# Substitutions in a minibinder against an Acinetobacter DUF4376 protein

The starting design was a 94-residue minibinder that lay with its first and third helices against a largely helical surface of its target, a DUF4376 domain-containing protein from Acinetobacter. All structures and changes in binding were computed rather than measured.

Target sequence: MLIKIEQPPKAEFSQVWCDYKDGVRLLIASSNKPSFNRALELNNMQAEQELQGAKAITDDTAEGSKLAFNRAISHLLLGWTGIDAEPNKPFEYSAKNAEILCTQTQESLEIATFVINKAFELEKDRTTKLAEEVGKSSDSTSNESTE

Starting binder sequence: SEEEREELIEELRELIENLKDLIEDYAEKKLGIDVDFDFDDDDDDDDDEDERKLRKILRKFRRLQRLAKDDDADAQVIWSAFFNVVFRFIRLAR

On binder helix 1, Leu8, Leu15, Leu19 and Leu22 followed the target from Leu109 to Lys124. Binder Glu14 and Asn18 hydrogen-bonded to target Asn117, and binder Asp21 formed a salt bridge with target Lys124. On helix 3, Trp79, Phe82 and Phe83 gathered around target Phe69, while binder Phe87 and Ile90 reached target Leu40. Each design below was made from, and compared with, the best one so far, called the parent.

## Design 1: Lys29→Arg and Trp79→Met

This pair of substitutions was predicted to bind worse than the parent. Binder Lys29 had only grazed target Ala131, whereas Trp79 had rested against target Phe69, Ile73, Thr113 and Ile116 and hydrogen-bonded to Asn70. The variant could not be placed reliably on the target. Loss of the broad indole ring was the likelier cause, although the pairing left this unproven.

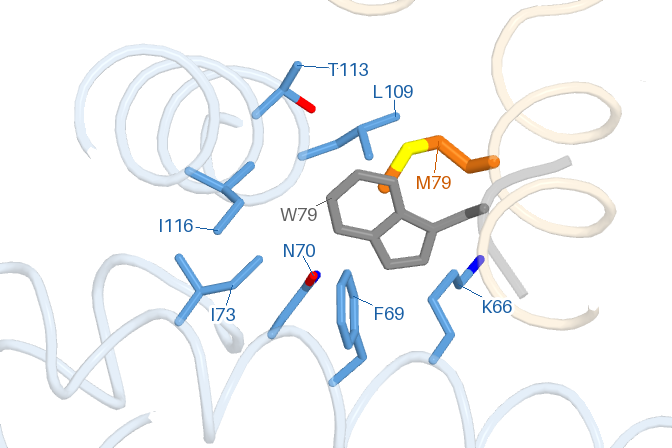
Trp79→Met, with the old side chain in gray, the new one in orange and target residues, including Phe69, Asn70 and Ile73, in blue. In every panel, a dashed line is a polar contact in that particular model; the text goes by what most predictions agree on, which may be fewer bonds.

## Design 2: Trp79→Ile and Arg88→Tyr

Predicted binding was also worse with Trp79→Ile and Arg88→Tyr, both on helix 3. Binder Arg88 had made no lasting target contact, and the variant's contacts were uncertain. Isoleucine is hydrophobic but has neither tryptophan's reach nor its hydrogen-bond donor, which may explain the result, though the new tyrosine could have contributed.

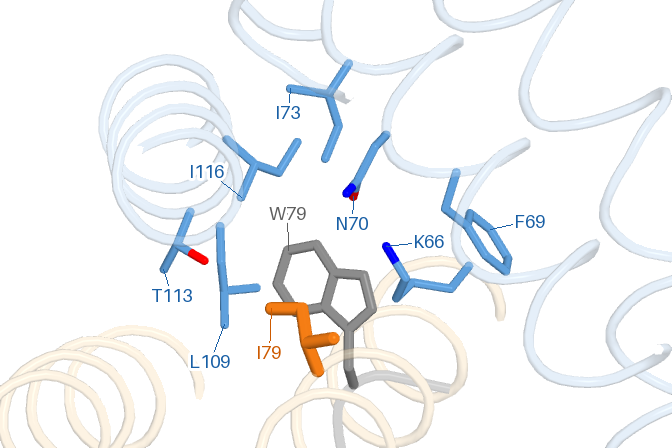
Trp79→Ile, with target residues including Phe69, Asn70 and Ile116.

## Design 3: Leu8→Ala

With Leu8→Ala alone, the design was predicted to bind worse. The leucine, early in helix 1, had leaned on target Leu109 and Thr113. No dependable arrangement emerged for the variant, but alanine was probably too short to cover this patch. The starting design remained the parent.

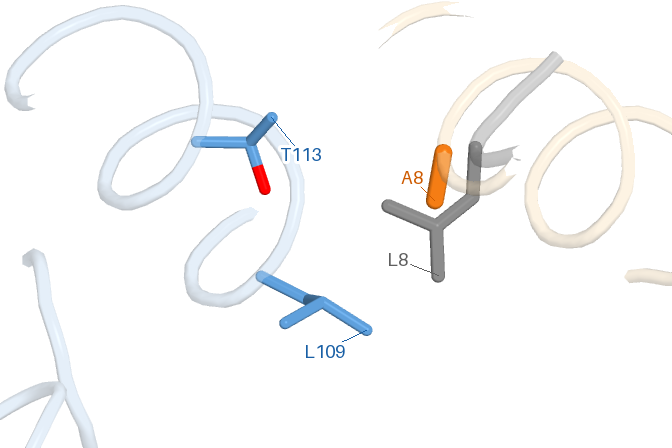
Leu8→Ala, overlaid on the parent's pose beside target Leu109 and Thr113.

## Design 4: Asn84→Leu

The Asn84→Leu design was predicted to bind better and became the parent. Neither residue at this helix 3 position touched the target consistently, so direct contact did not explain the gain. Elsewhere, binder Gln76 came to lie against target Lys66 and hydrogen-bond to it. Leucine favors helices more than asparagine does and may have steadied helix 3.

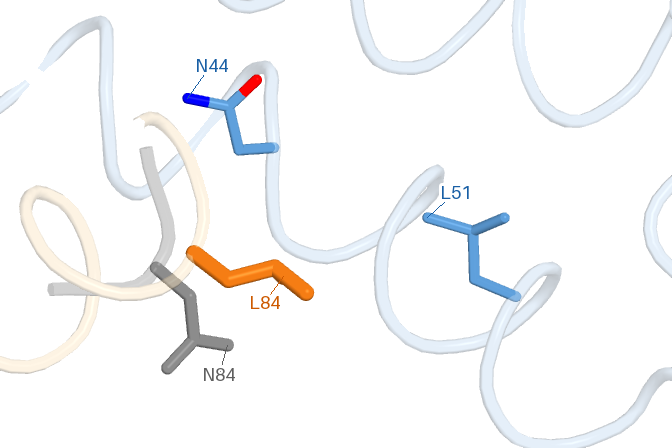
Asn84→Leu, with target Asn44 and Leu51.

## Design 5: Leu19→Ala

Leu19→Ala made predicted binding far worse. From helix 1, the leucine had contacted target Phe120, an aromatic ring that both binder helices approached. The variant had no reliable placement, but trimming the side chain to a methyl group plausibly left a gap in this shared hydrophobic cluster.

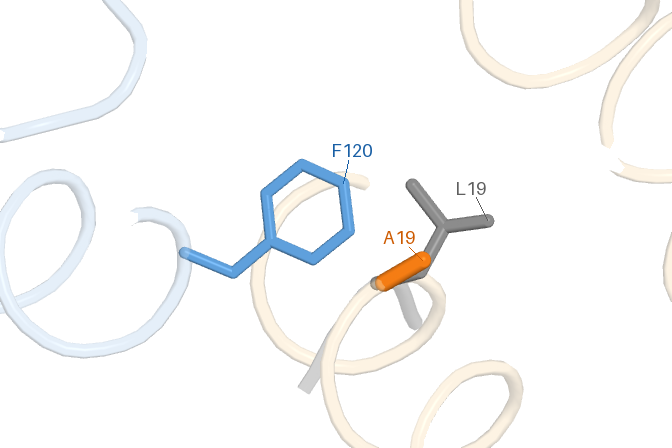
Leu19→Ala, with target Phe120.

## Design 6: Gln76→Pro and Arg94→Ala

The design combining Gln76→Pro and Arg94→Ala was predicted to bind far worse. In the parent, Gln76 had hydrogen-bonded to target Lys66, and Arg94, at the binder's C-terminus, had formed a salt bridge with target Glu41. Neither new side chain can make those bonds, and proline can distort a helix. The modelled complex was uncertain, and the two effects could not be separated.

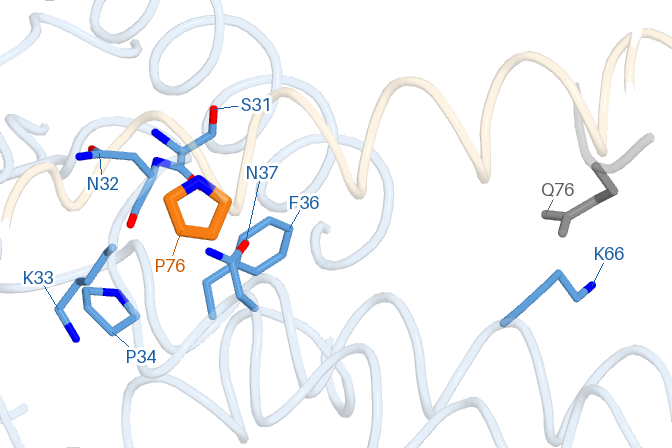
Gln76→Pro, overlaid on the parent's pose, with target residues including Phe36, Asn37 and Lys66.

## Design 7: Trp79→Met

Made on its own, Trp79→Met gave a design predicted to bind far worse. The tryptophan had spanned two stretches of the target, touching Lys66, Phe69, Asn70 and Ile73 on one side and Leu109, Ala112, Thr113 and Ile116 on the other. Methionine's contacts could not be established, but this time the loss belonged to position 79 alone. Together with the isoleucine result, it suggested that a smaller hydrophobic side chain could not replace a large, flat ring hydrogen-bonded to target Asn70.

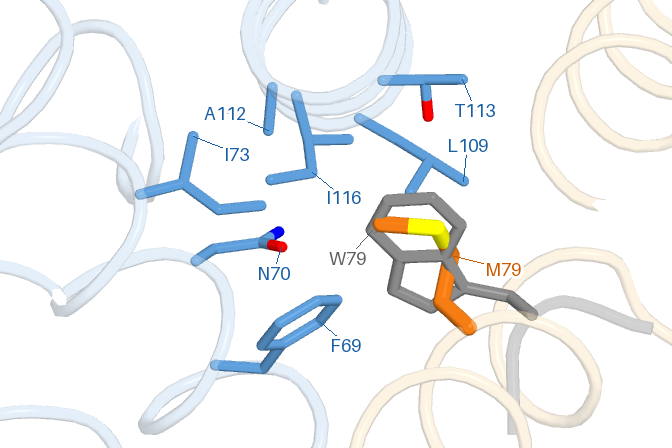
Trp79→Met, with target residues including Phe69, Asn70, Leu109 and Ala112.

## Design 8: Phe83→Tyr and Arg94→Pro

Predicted binding was about the same with Phe83→Tyr and Arg94→Pro, and the parent was kept. The ring at binder position 83 stayed on target Phe69 and exchanged Ser65 for Leu40. Pro94 gave up the salt bridge to target Glu41, and binder Gln76 and Trp79 lost touch with target Lys66. Either these contacts were dispensable or other effects offset their loss.

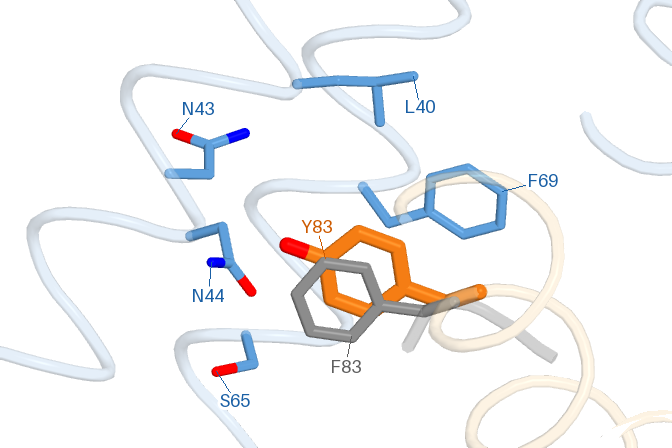
Phe83→Tyr, with target residues including Leu40, Ser65 and Phe69.

## Design 9: Leu15→Ile and Arg88→Glu

With Leu15→Ile and Arg88→Glu, the binder was predicted to bind far worse. Leu15 had lain against target Ile116, Asn117 and Phe120, and in this parent Arg88 had formed a salt bridge with target Glu48. Glutamate could have turned that attraction into repulsion, while isoleucine, which branches next to the backbone, may have fitted helix 1 poorly. Both explanations remained tentative, as the variant yielded no trustworthy complex.

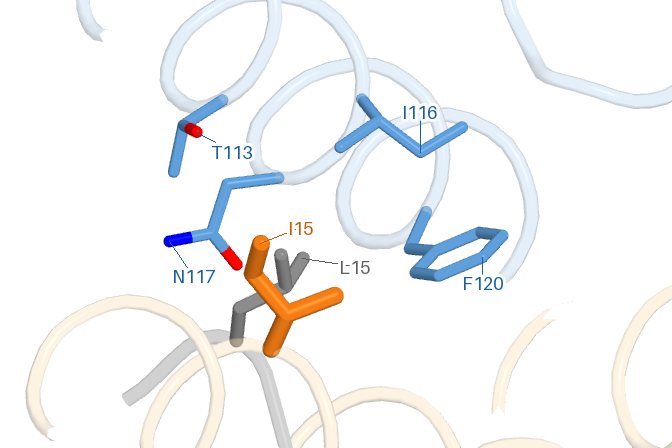
Leu15→Ile, with target Thr113, Ile116, Asn117 and Phe120.

## Design 10: Arg94→Met

The single substitution Arg94→Met left predicted binding far worse. Uncharged methionine could not keep the salt bridge to target Glu41, and the binder's position became uncertain. However, design 8 had lost the same bridge at no evident net cost, so the contacts did not account for this drop.

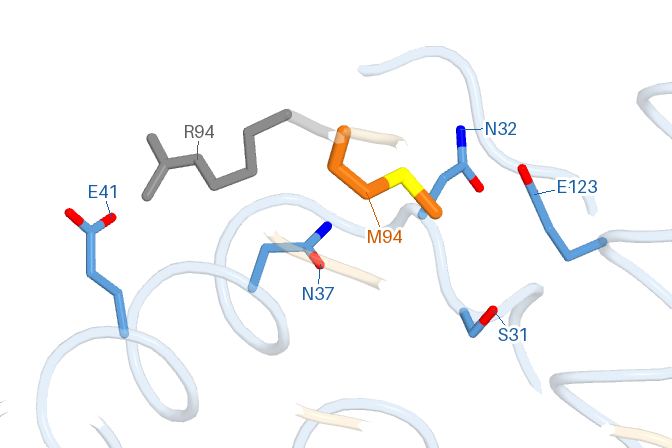
Arg94→Met, with target residues including Asn32, Asn37 and Glu41.

## Design 11: Gln76→Asp and Val86→Thr

This design was predicted to bind better, and both helix 3 substitutions were carried forward. Asp76 replaced glutamine's hydrogen bond to target Lys66 with a salt bridge. Thr86, similar in shape to valine, preserved the contacts with target Phe69 and Phe120, while binder Ile90 shifted from target Leu40 to Phe36. The new charge pair was a plausible source of the gain, but neither substitution was tested alone.

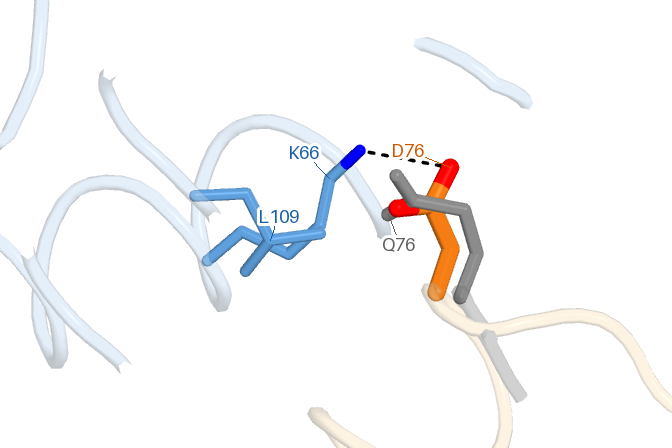
Gln76→Asp, with target Lys66 and Leu109.

## Design 12: Leu15→Ala and Ile90→Gln

Together, Leu15→Ala and Ile90→Gln gave a design predicted to bind far better, which became the parent. Ile90 had simply rested on target Phe36 and Asn37. Gln90 lay along target Phe36 and Leu40 and hydrogen-bonded to Asn37 and the backbone of Ser31, its polar tip apparently suiting this partly polar patch.

On helix 1, Ala15 gave up leucine's contacts with target Ile116 and Phe120 but made a backbone hydrogen bond to Asn117. Binder Glu11 also bonded to target Asn117 and reached Phe114, while binder Trp79 lost contact with target Ile116. The smaller residue may have let helix 1 settle closer, although the credit could not be divided between the substitutions.

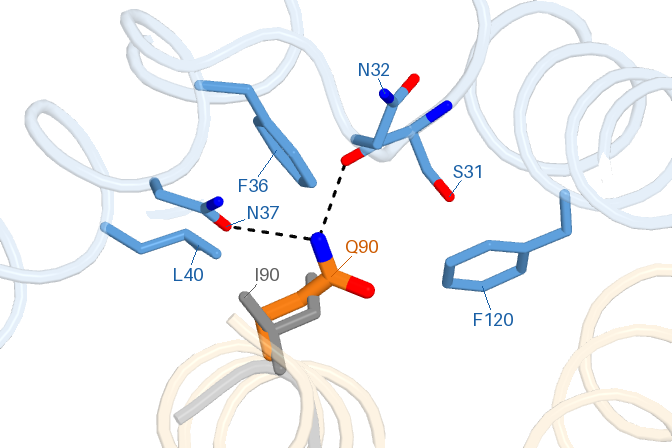
Ile90→Gln, with target residues including Ser31, Phe36, Asn37 and Leu40.

## Design 13: Asp25→Glu and Phe83→Gly

Asp25→Glu with Phe83→Gly left predicted binding essentially unchanged, and neither was retained. The longer Glu25 hydrogen-bonded to target Thr127, which aspartate had scarcely reached. Phe83 had contacted target Leu40, Asn44, Ala68 and Phe69, whereas glycine only brushed Phe69. Binder Ser80 gained a hydrogen bond to target Ser65, and binder Trp79 regained target Ile116. These additions may have compensated for the missing ring, or the ring may have contributed little.

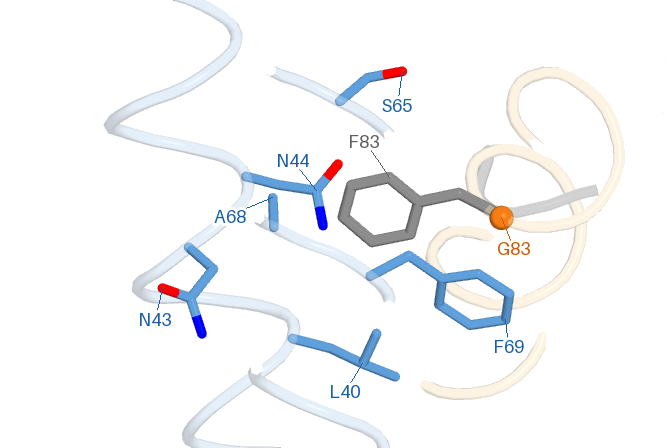
Phe83→Gly, with target residues including Leu40, Asn44, Ala68 and Phe69.

## Design 14: Phe82→Trp and Phe83→Ile

The neighboring substitutions Phe82→Trp and Phe83→Ile made predicted binding far worse. Binder Phe82 had sat among target Phe69, Ile116 and Phe120, with binder Phe83 also touching Phe69. The variant could not be positioned with confidence. Because position 83 had accepted tyrosine and glycine in other pairings, crowding by the larger Trp82 seemed more likely, though a poor fit of the branched isoleucine was not excluded.

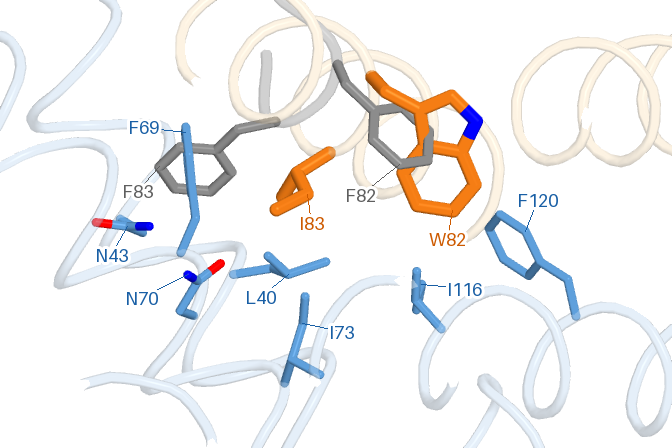
Phe82→Trp and Phe83→Ile, with target residues including Leu40, Phe69, Ile116 and Phe120.

## Design 15: Asp21→Glu

The Asp21→Glu design was predicted to bind about as well as the parent and was not adopted. Both side chains lay against target Lys124 and formed a salt bridge with it. The flexible lysine presumably accommodated either length of acid on helix 1.

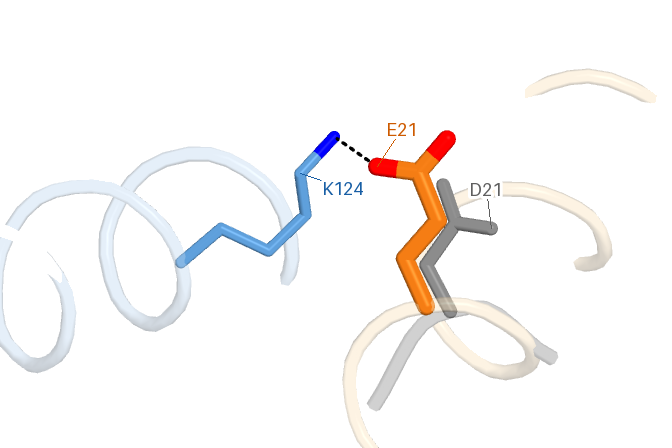
Asp21→Glu, with target Lys124.

## Design 16: Arg94→His

Arg94→His made no appreciable difference to predicted binding, so the parent stood. In this parent, the arginine no longer paired with target Glu41 and only skimmed Asn37. Histidine rested on target Asn32 instead, apparently exchanging one peripheral contact for another.

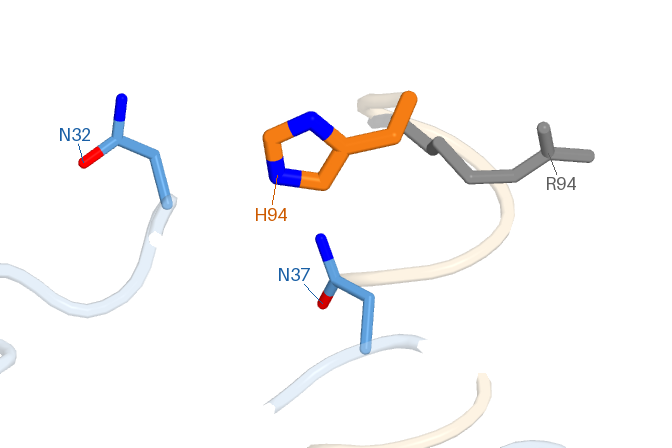
Arg94→His, with target Asn32 and Asn37.

## The final design

Design 12 was the best overall, carrying Leu15→Ala, Gln76→Asp, Asn84→Leu, Val86→Thr and Ile90→Gln. It was predicted to bind far better than the starting design, and its interface was modelled with confidence.

Final binder sequence: SEEEREELIEELREAIENLKDLIEDYAEKKLGIDVDFDFDDDDDDDDDEDERKLRKILRKFRRLQRLAKDDDADADVIWSAFFLVTFRFQRLAR

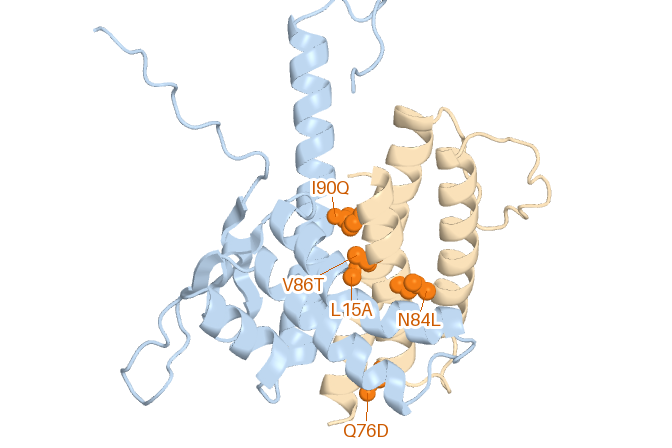
The final complex, with the target in pale blue, the binder in pale orange and side chains that differ from the start as orange spheres.

## What the predictions favored

The predictions favored a hydrophobic center shared between two binder helices. Single substitutions supported a large aromatic ring at position 79, where tryptophan met target Phe69 and bonded to Asn70, and leucine-sized side chains at positions 8 and 19, against target Leu109 and Phe120 respectively. Evidence for keeping binder Phe82 came only from a paired change, while position 83 appeared more tolerant.

Around that center, the favored designs matched the target's polar groups. They placed acids at binder positions 21 and 76 opposite target Lys124 and Lys66, arginines at 88 and 91 opposite target Glu48 and Glu41, and glutamine at 90 by target Ser31 and Asn37. Alanine at binder position 15 accompanied added hydrogen bonding to target Asn117. None of these benefits was isolated, whereas leucine at 84, which touched target Leu51 in the final complex, improved predicted binding by itself.

The predictions argued against shrinking binder Leu8, Leu19 or Trp79 and, for unclear reasons, against methionine at 94. Less certainly, they disfavored proline at 76, a bulkier ring at 82 and a negative charge at 88.